# Tuning an antibody Fv against a MoaD/ThiS family protein

The target was a MoaD/ThiS family protein from Chloroflexota: MRVTLFANFREHAGVKSFDLDLPACTTVQQAVEAIIQRYPALRRHWLNEAGEIHAHVHIFVNGEEYLTLPEAERTLLQPQDSLDFFPPVAGGQL

The starting Fv was: VH: EVKLEESGGGLVQPGGSMKLSCVASRFSESFPIINWVRQSPEKGLEWVAQIKSKSQNYATHYAESVKGRFTISRDDSKSSVYLQMNNLRAEDTGIYYCTGILYDNWGQGTLVTVSA VL: DIVMTQAAPSVPVTPGESVSISCRSSKSLSKSKSKYLLYWFLQRPGQSPQLLIYRASIRASGVPDRFSGSGSGTAFTLRISRVEAEDVGVYYCMQLLRRPYTFGAGTKLELK

The predicted pose of the binder on its target:
Amino acid sequence: MRVTLFANFREHAGVKSFDLDLPACTTVQQAVEAIIQRYPALRRHWLNEAGEIHAHVHIFVNGEEYLTLPEAERTLLQPQDSLDFFPPVAGGQL
Amino acid sequence: EVKLEESGGGLVQPGGSMKLSCVASRFSESFPIINWVRQSPEKGLEWVAQIKSKSQNYATHYAESVKGRFTISRDDSKSSVYLQMNNLRAEDTGIYYCTGILYDNWGQGTLVTVSA
Amino acid sequence: DIVMTQAAPSVPVTPGESVSISCRSSKSLSKSKSKYLLYWFLQRPGQSPQLLIYRASIRASGVPDRFSGSGSGTAFTLRISRVEAEDVGVYYCMQLLRRPYTFGAGTKLELK
């Protein structure tokens, strides 16, 4: 699947976009965790201490926000899917 | 910070055609998903159309009121999104805004007036 | 289509007062219990809409903390404490749960 990072997420990871090969039946939550294993600097920006996706992080699956999907963070991903990560609204600067 | 700028509005007769442009600055190779939203005194704010990015095969969505008459398109090399409006009606009159997928950045709008 | 209703077309206010603006949706704006796809915008005279609140309760960056959003299911409230003159304009709620994305008719905040 194609992963694209926006704004300051690019700086934290050191990459704008990359391909991610995950097993069939991988969820959005599992993809987030796999990306963090590859780019550990993203963890504090994407997950709280309980491992839940921060409420202010925007994740788009094929251009659809994951929260609009029936299974949300448990949505199953396909190899051809796109996954886009946006920081908090207004650029996410600190 | 992304900046959006609309252009191409003006006066047109019913049944006429017009093409709006939305130019975006500060976008990378992955030029973002863009929406058109219009505003009129009678209908208020109304979502019109969406075009997704290259990674989503430029998929499009339209409000039912414009389906078949309006075509959203894009040229990523020019950081531009277009709205081709055909068979215009009086109820299409309004200010047309482009905005991103997060709705946190809006252009200044371009006025379209459909009047005999 | 999800219908968004703002029952009050205008709300008069004296600077320094607090005010609440209501928005109702014809359908629950969440697929999960606590993450609502309800957005609030301010449109000042002669300007484009400006995002204030996203996901019902999260302030957009740069929005003063006197603005707060609350609500759940189908009923949502924007609260503005200690209203200032710059807060004058029309407030719109919007749902982003499903296309067509829809707006309320707006609530105009007027001084006095």

In the starting model, CDR-H3 lay against target H58, F60 and F86, while CDR-H2 met the N62 to E64 turn and CDR-H1 reached R10. The light chain covered A55 to H58, E65, L67 and T68, and both chains touched the target's tail at V89 and A90.

All structures and binding effects here were computed, and none is an experimental finding. Numbering is sequential along each chain, with Fv residues marked VH or VL and target residues unmarked. Each mutant was built on, and compared with, the best design so far, the incumbent.

## 1. VH S28G + VL K35M

VH S28 hydrogen-bonded to R10, and VL K35 rested against L67. The mutant was predicted to bind less avidly than the incumbent and was dropped.

Glycine lost the bond to R10. Methionine touched A55 as well as L67, but neighbouring VL K31 gave up its hydrogen bond to the T68 backbone. The extra packing may not have repaid these polar losses.

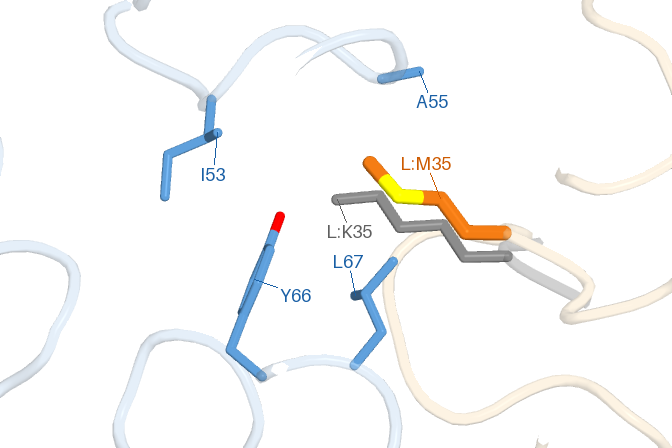
VL K35M near target A55 and L67, with the old side chain gray, the new one orange and target residues blue. Here and below, any dashes link polar atoms that lie close in one sampled model; the discussion ignores those that don't recur across predictions.

## 2. VH I33L + VL L37V + VL R55S

VH I33 touched G63, and VL L37 touched L67 and T68. VL R55 hydrogen-bonded to the A55 and V57 backbones, lay against H58 and L67, and formed a salt bridge with E65. With these mutations, binding was expected to be far weaker, and the incumbent stayed.

The complex could not be modelled reliably, so there were no new contacts to read. I suspect the loss of the arginine, since serine has neither its reach nor its charge, but the mutations were not separated.

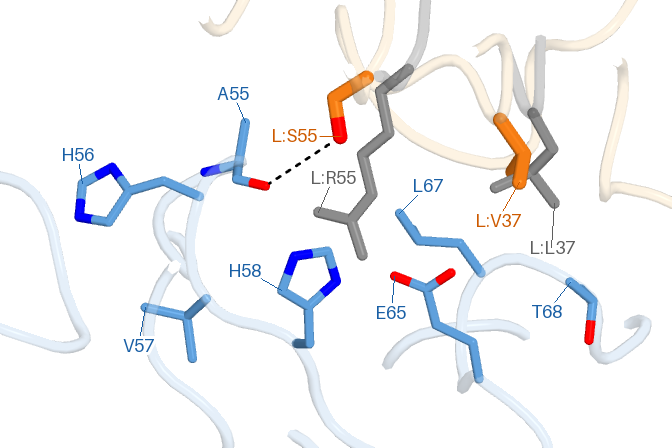
VL R55S and VL L37V beside target A55 to H58, E65, L67 and T68.

## 3. VL K31N + VL A60V

VL K31 hydrogen-bonded to the T68 backbone, while VL A60 only grazed V89. The model suggested that the pair enhanced recognition, and it became the incumbent.

Asparagine bonded to the backbones of both L67 and T68, as suits an amide that can donate and accept. Valine reached V89, A90 and G91, giving the tail more nonpolar surface to lie on. Either could have supplied the gain.

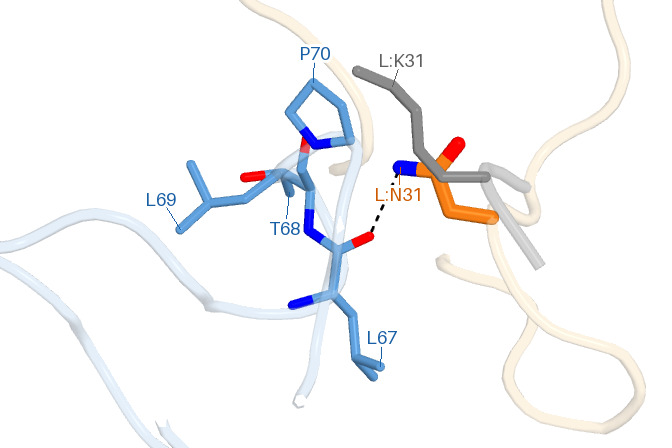
VL K31N beside target L67, T68, L69 and P70.

## 4. VH S28D + VH E29D + VL S32I

VH S28 held its hydrogen bond to R10, whereas VH E29 merely brushed K16 and VL S32 brushed L67. This mutant came out as a tighter predicted binder and was carried forward.

VH D28 formed a salt bridge with R10. VH D29 remained marginal, and VL I32 made no lasting contact. Pairing a carboxylate with the arginine was the likeliest benefit, apparently outweighing small losses at VL K35 and VL R55.

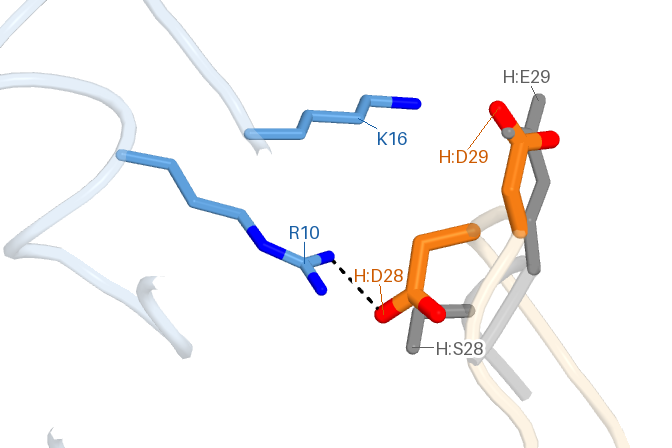
VH S28D and VH E29D with target R10 and K16.

## 5. VH I33F + VL R99Y

VH I33 sat against G63, and VL R99 formed a salt bridge with E64. Computed binding was essentially unchanged, so the incumbent remained.

Phenylalanine added contact with F60, and tyrosine replaced the salt bridge with a hydrogen bond to E64. Nearby, VH L102 lost F86 and VH Q56 lost a bond to D84. Gains and losses may have cancelled.

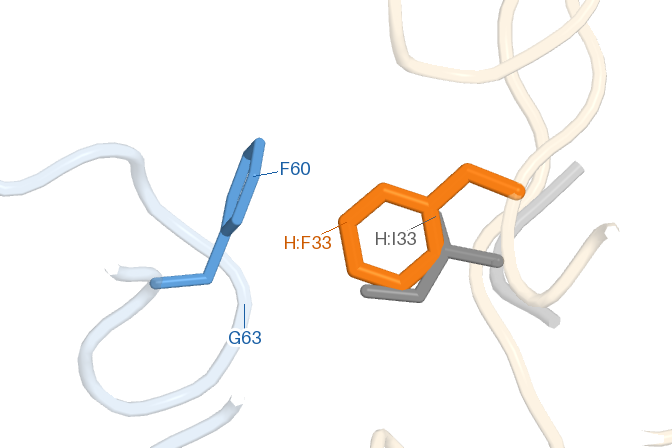
VH I33F beside target F60 and G63.

## 6. VH L102M + VL V60A + VL L96F

VH L102 nestled against H58, F60 and F86, VL V60 touched V89, and VL L96 skimmed T68. The mutant was expected to bind less avidly than the incumbent and was set aside.

Methionine kept H58 and F60 but exchanged F86 for V89. Alanine only grazed the tail, and the new phenylalanine stayed peripheral. Poorer hydrophobic fit at VH 102, VL 60 or both could explain the decline.

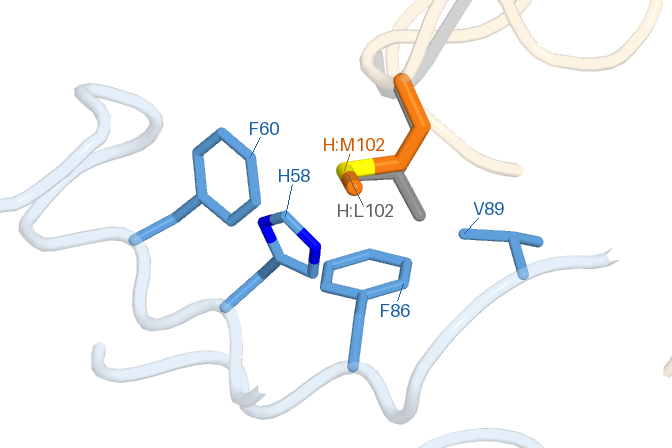
VH L102M among target H58, F60, F86 and V89.

## 7. VH S30G + VL L37I + VL Y54S

VH S30 touched F6 and hydrogen-bonded to R10. VL L37 met L67 and T68, and the framework residue VL Y54 spanned H56, H58 and V89. So mutated, the Fv was predicted to bind less strongly, and nothing was kept.

Both VH G30 and VL S54 fell out of contact, and isoleucine retained only T68. Removing the tyrosine ring probably left a gap between the histidines and the tail, though all three mutations cost contacts.

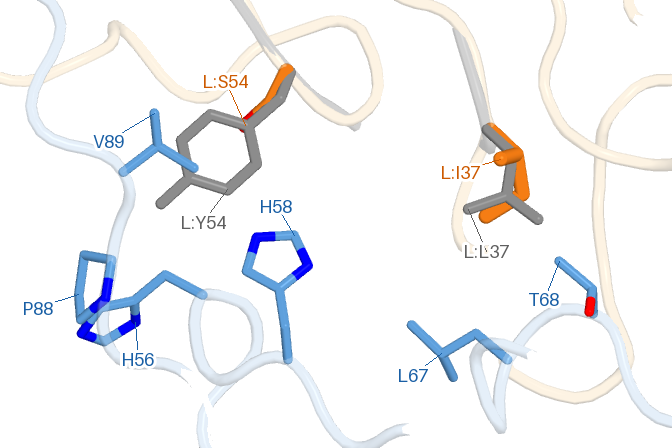
VL L37I and VL Y54S near target H56, H58, L67, T68 and V89.

## 8. VH D28T + VH Q56N + VH D104G

VH D28 paired with R10, and VH D104 lay against V89. VH Q56 touched N62 and G63 and hydrogen-bonded to S82 and D84. The model suggested that these mutations severely hindered recognition, and they were discarded.

Threonine and glycine made no stable contacts, while asparagine kept S82 but lost D84. The pose shifted, with VH I101 leaving F60 and F86 and VH L102 leaving H58. A flexible glycine may have unsettled CDR-H3 and its hydrophobic contacts.

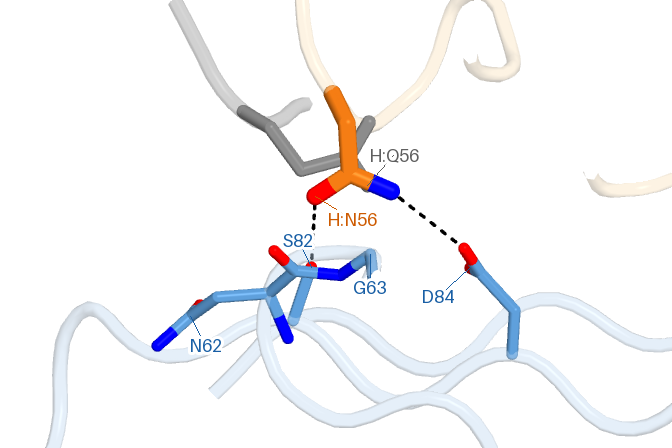
VH Q56N with target N62, G63, S82 and D84.

## 9. VH P32F + VL I58L

VH P32 had no persistent contact with the target, and VL I58 touched A55. The resulting Fv was modelled as a tighter binder and took over as incumbent.

Phenylalanine settled against F6, F60, D84 and F86, although VH I101 relinquished F86. Leucine simply traded A55 for H56. The gain most plausibly came from laying a large ring on an aromatic patch that proline had not engaged.

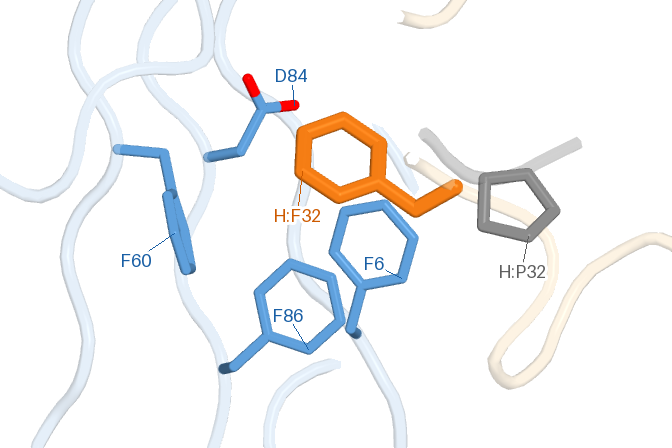
VH P32F against target F6, F60, D84 and F86.

## 10. VH K54E + VL K35I

VH K54 made no regular target contact, and VL K35 leaned on L67. Predicted binding increased, and both mutations were retained.

Glutamate also stayed clear of the target. Isoleucine touched A55 and L67, and VL K33 now reached L67, A72 and E73, while VL N31 and VL L37 let go of T68. Methionine had made the same contacts at VL 35 in mutant 1 without an overall gain, so hydrophobicity alone was an incomplete explanation. The rearrangement of CDR-L1, or the charge reversal, may have contributed.

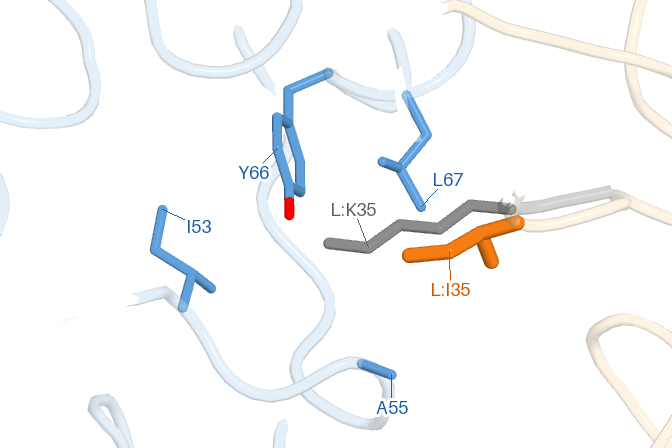
VL K35I near target I53, A55, Y66 and L67.

## 11. VH I33T + VH L102I

VH I33 touched G63, and VH L102 now contacted H58, F60, F86 and V89. The mutant was predicted to bind less avidly than the incumbent, which stood.

Threonine lost G63, and isoleucine held only H58 and F60. Since isoleucine and leucine are isomers, the lost contacts with F86 and V89 suggested that shape mattered here, although the threonine could share the blame.

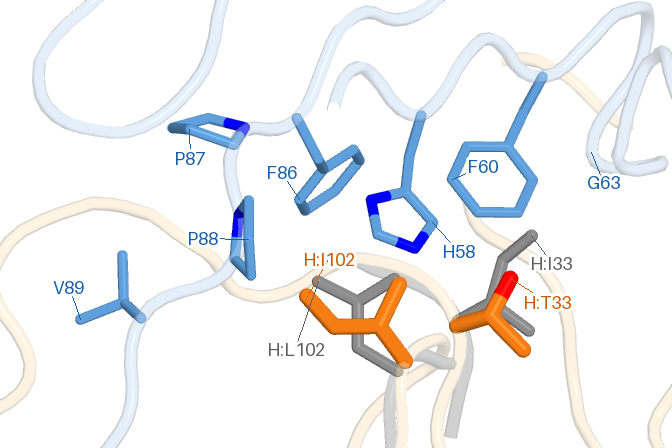
VH L102I and VH I33T near target H58, F60, G63, F86 and V89.

## 12. VH S55E + VH I101V

VH S55 just reached S82, and VH I101 rested on F60. With both mutated, the Fv was expected to bind about as strongly, and the incumbent was kept.

Glutamate made fuller contact with S82, and valine still met F60. With VH F32 covering F86, a slightly smaller residue at VH 101 seemed to suffice.

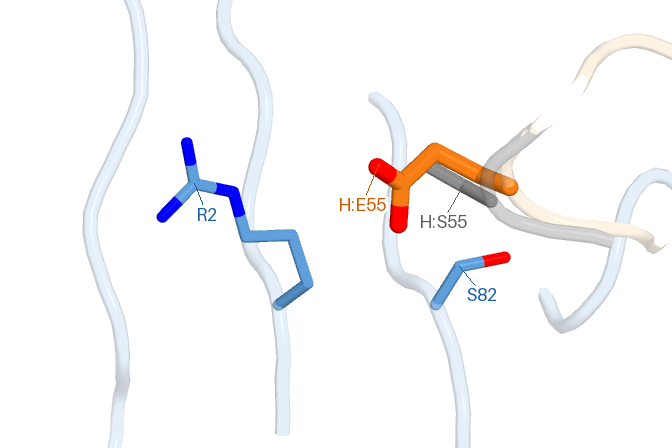
VH S55E with target R2 and S82.

## 13. VH D29I + VL R99D

By now VH D29 carried the salt bridge to R10, and VL R99 still paired with E64. The model suggested that recognition was badly impaired, and the mutant was rejected.

Neither replacement held a target contact, and VH F32 slipped off F60 and D84. Tyrosine at VL 99 had appeared tolerable, but it still bonded to E64, whereas aspartate would tend to repel it. That reversal and the loss of the R10 partner probably both hurt.

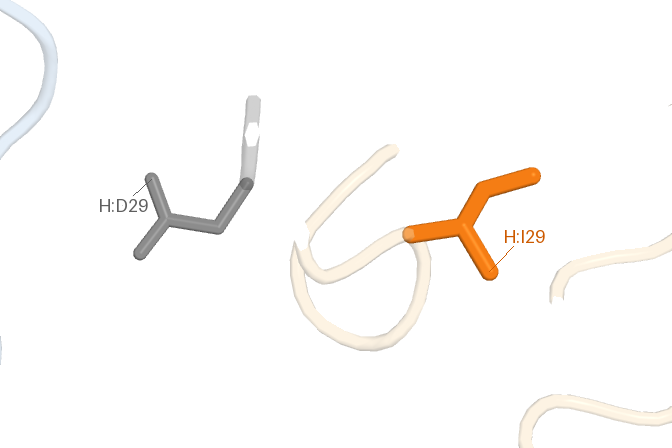
VH D29I, shown with the previous binder superposed on the new pose and no target residues drawn.

## 14. VH D28T + VH Q56N

In this incumbent VH D28 no longer engaged the target, while VH Q56 touched N62 and G63 and bonded to S82 and D84. The mutant was computed to be about as tight a binder as the incumbent and did not replace it.

Threonine remained out of contact, and asparagine kept N62 and S82. This pointed to VH D104G as the main problem in mutant 8. The background had changed, however, and VH D28 had then still been paired with R10.

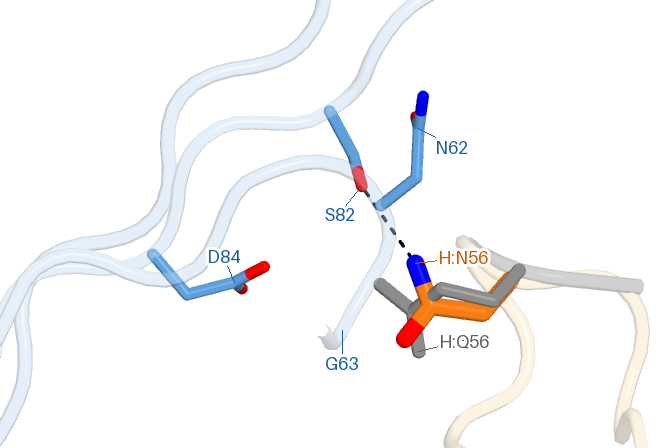
VH Q56N beside target N62, G63, S82 and D84.

## 15. VH K52D + VH L102F

VH K52 hydrogen-bonded to the N62 backbone, touched G63 and formed a salt bridge with E64. VH L102 met H58, F60, F86 and V89. The predicted change in binding was a decrease, so the incumbent held.

Aspartate lost all of the lysine's contacts and brought negative charge near E64, the more obvious liability. Phenylalanine preserved the leucine's partners, but VH F32 lost F60 and VH I33 lost G63, so crowding was also possible.

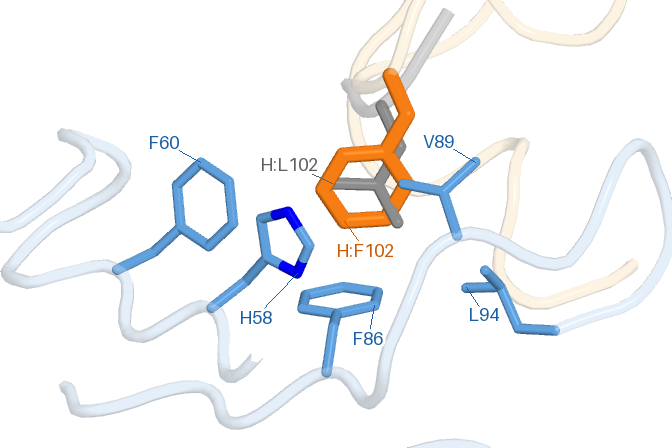
VH L102F among target H58, F60, F86, V89 and L94.

## 16. VH S30V + VL N31M

VH S30 now only brushed F6, and VL N31 hydrogen-bonded to the L67 backbone. The mutant was expected to bind much as the incumbent did and was not adopted.

Valine stayed marginal. Methionine lay along T68, L69 and P70, so nonpolar contact apparently compensated for the lost hydrogen bond.

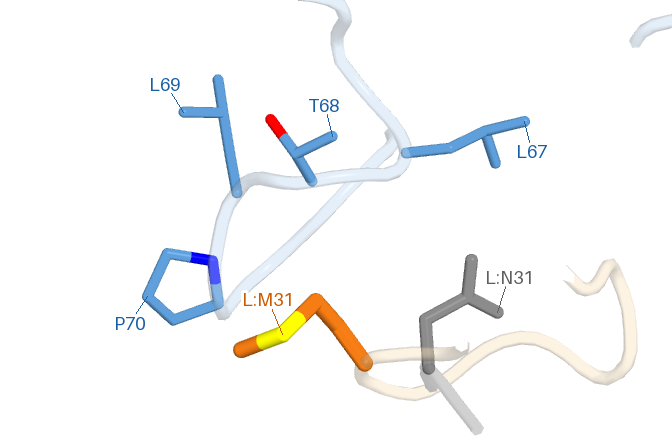
VL N31M alongside target L67, T68, L69 and P70.

## The final design

The best design was mutant 10: VH: EVKLEESGGGLVQPGGSMKLSCVASRFDDSFFIINWVRQSPEKGLEWVAQIKSESQNYATHYAESVKGRFTISRDDSKSSVYLQMNNLRAEDTGIYYCTGILYDNWGQGTLVTVSA VL: DIVMTQAAPSVPVTPGESVSISCRSSKSLSNIKSIYLLYWFLQRPGQSPQLLIYRASLRVSGVPDRFSGSGSGTAFTLRISRVEAEDVGVYYCMQLLRRPYTFGAGTKLELK

It carried VH S28D + E29D + P32F + K54E and VL K31N + S32I + K35I + I58L + A60V. Its interface was modelled with confidence, and it was predicted to bind far better than the starting Fv.

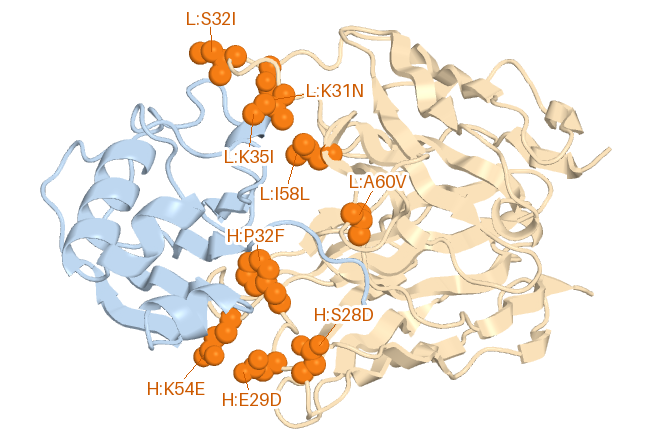
The final complex, with the target pale blue, the Fv pale orange and side chains that differ from the start as orange spheres.

## What this target wants

The predictions favored hydrophobic cover for F6, H58, F60 and F86, from an aromatic ring at VH 32, leucine at VH 102 and isoleucine or valine at VH 101. Beside these, VL Y54, VL V60 and VH D104 supported the tail at V89, while VL I35 and VL L37 covered L67.

Around that core they favored complementary charge: a CDR-H1 aspartate for R10, lysine at VH 52 and arginine or a hydrogen-bonding tyrosine at VL 99 for E64, and arginine at VL 55 for E65 and the nearby backbone. VH 56 appeared to accept either amide, and VL 31 asparagine or methionine.

The changes to avoid, on these predictions, were acids facing E64, leaving R10 without a partner, replacing VH L102, and cutting VL Y54, VL R55 or VH D104 down to small residues. Each was tested alongside other mutations, so its individual cost remained an inference.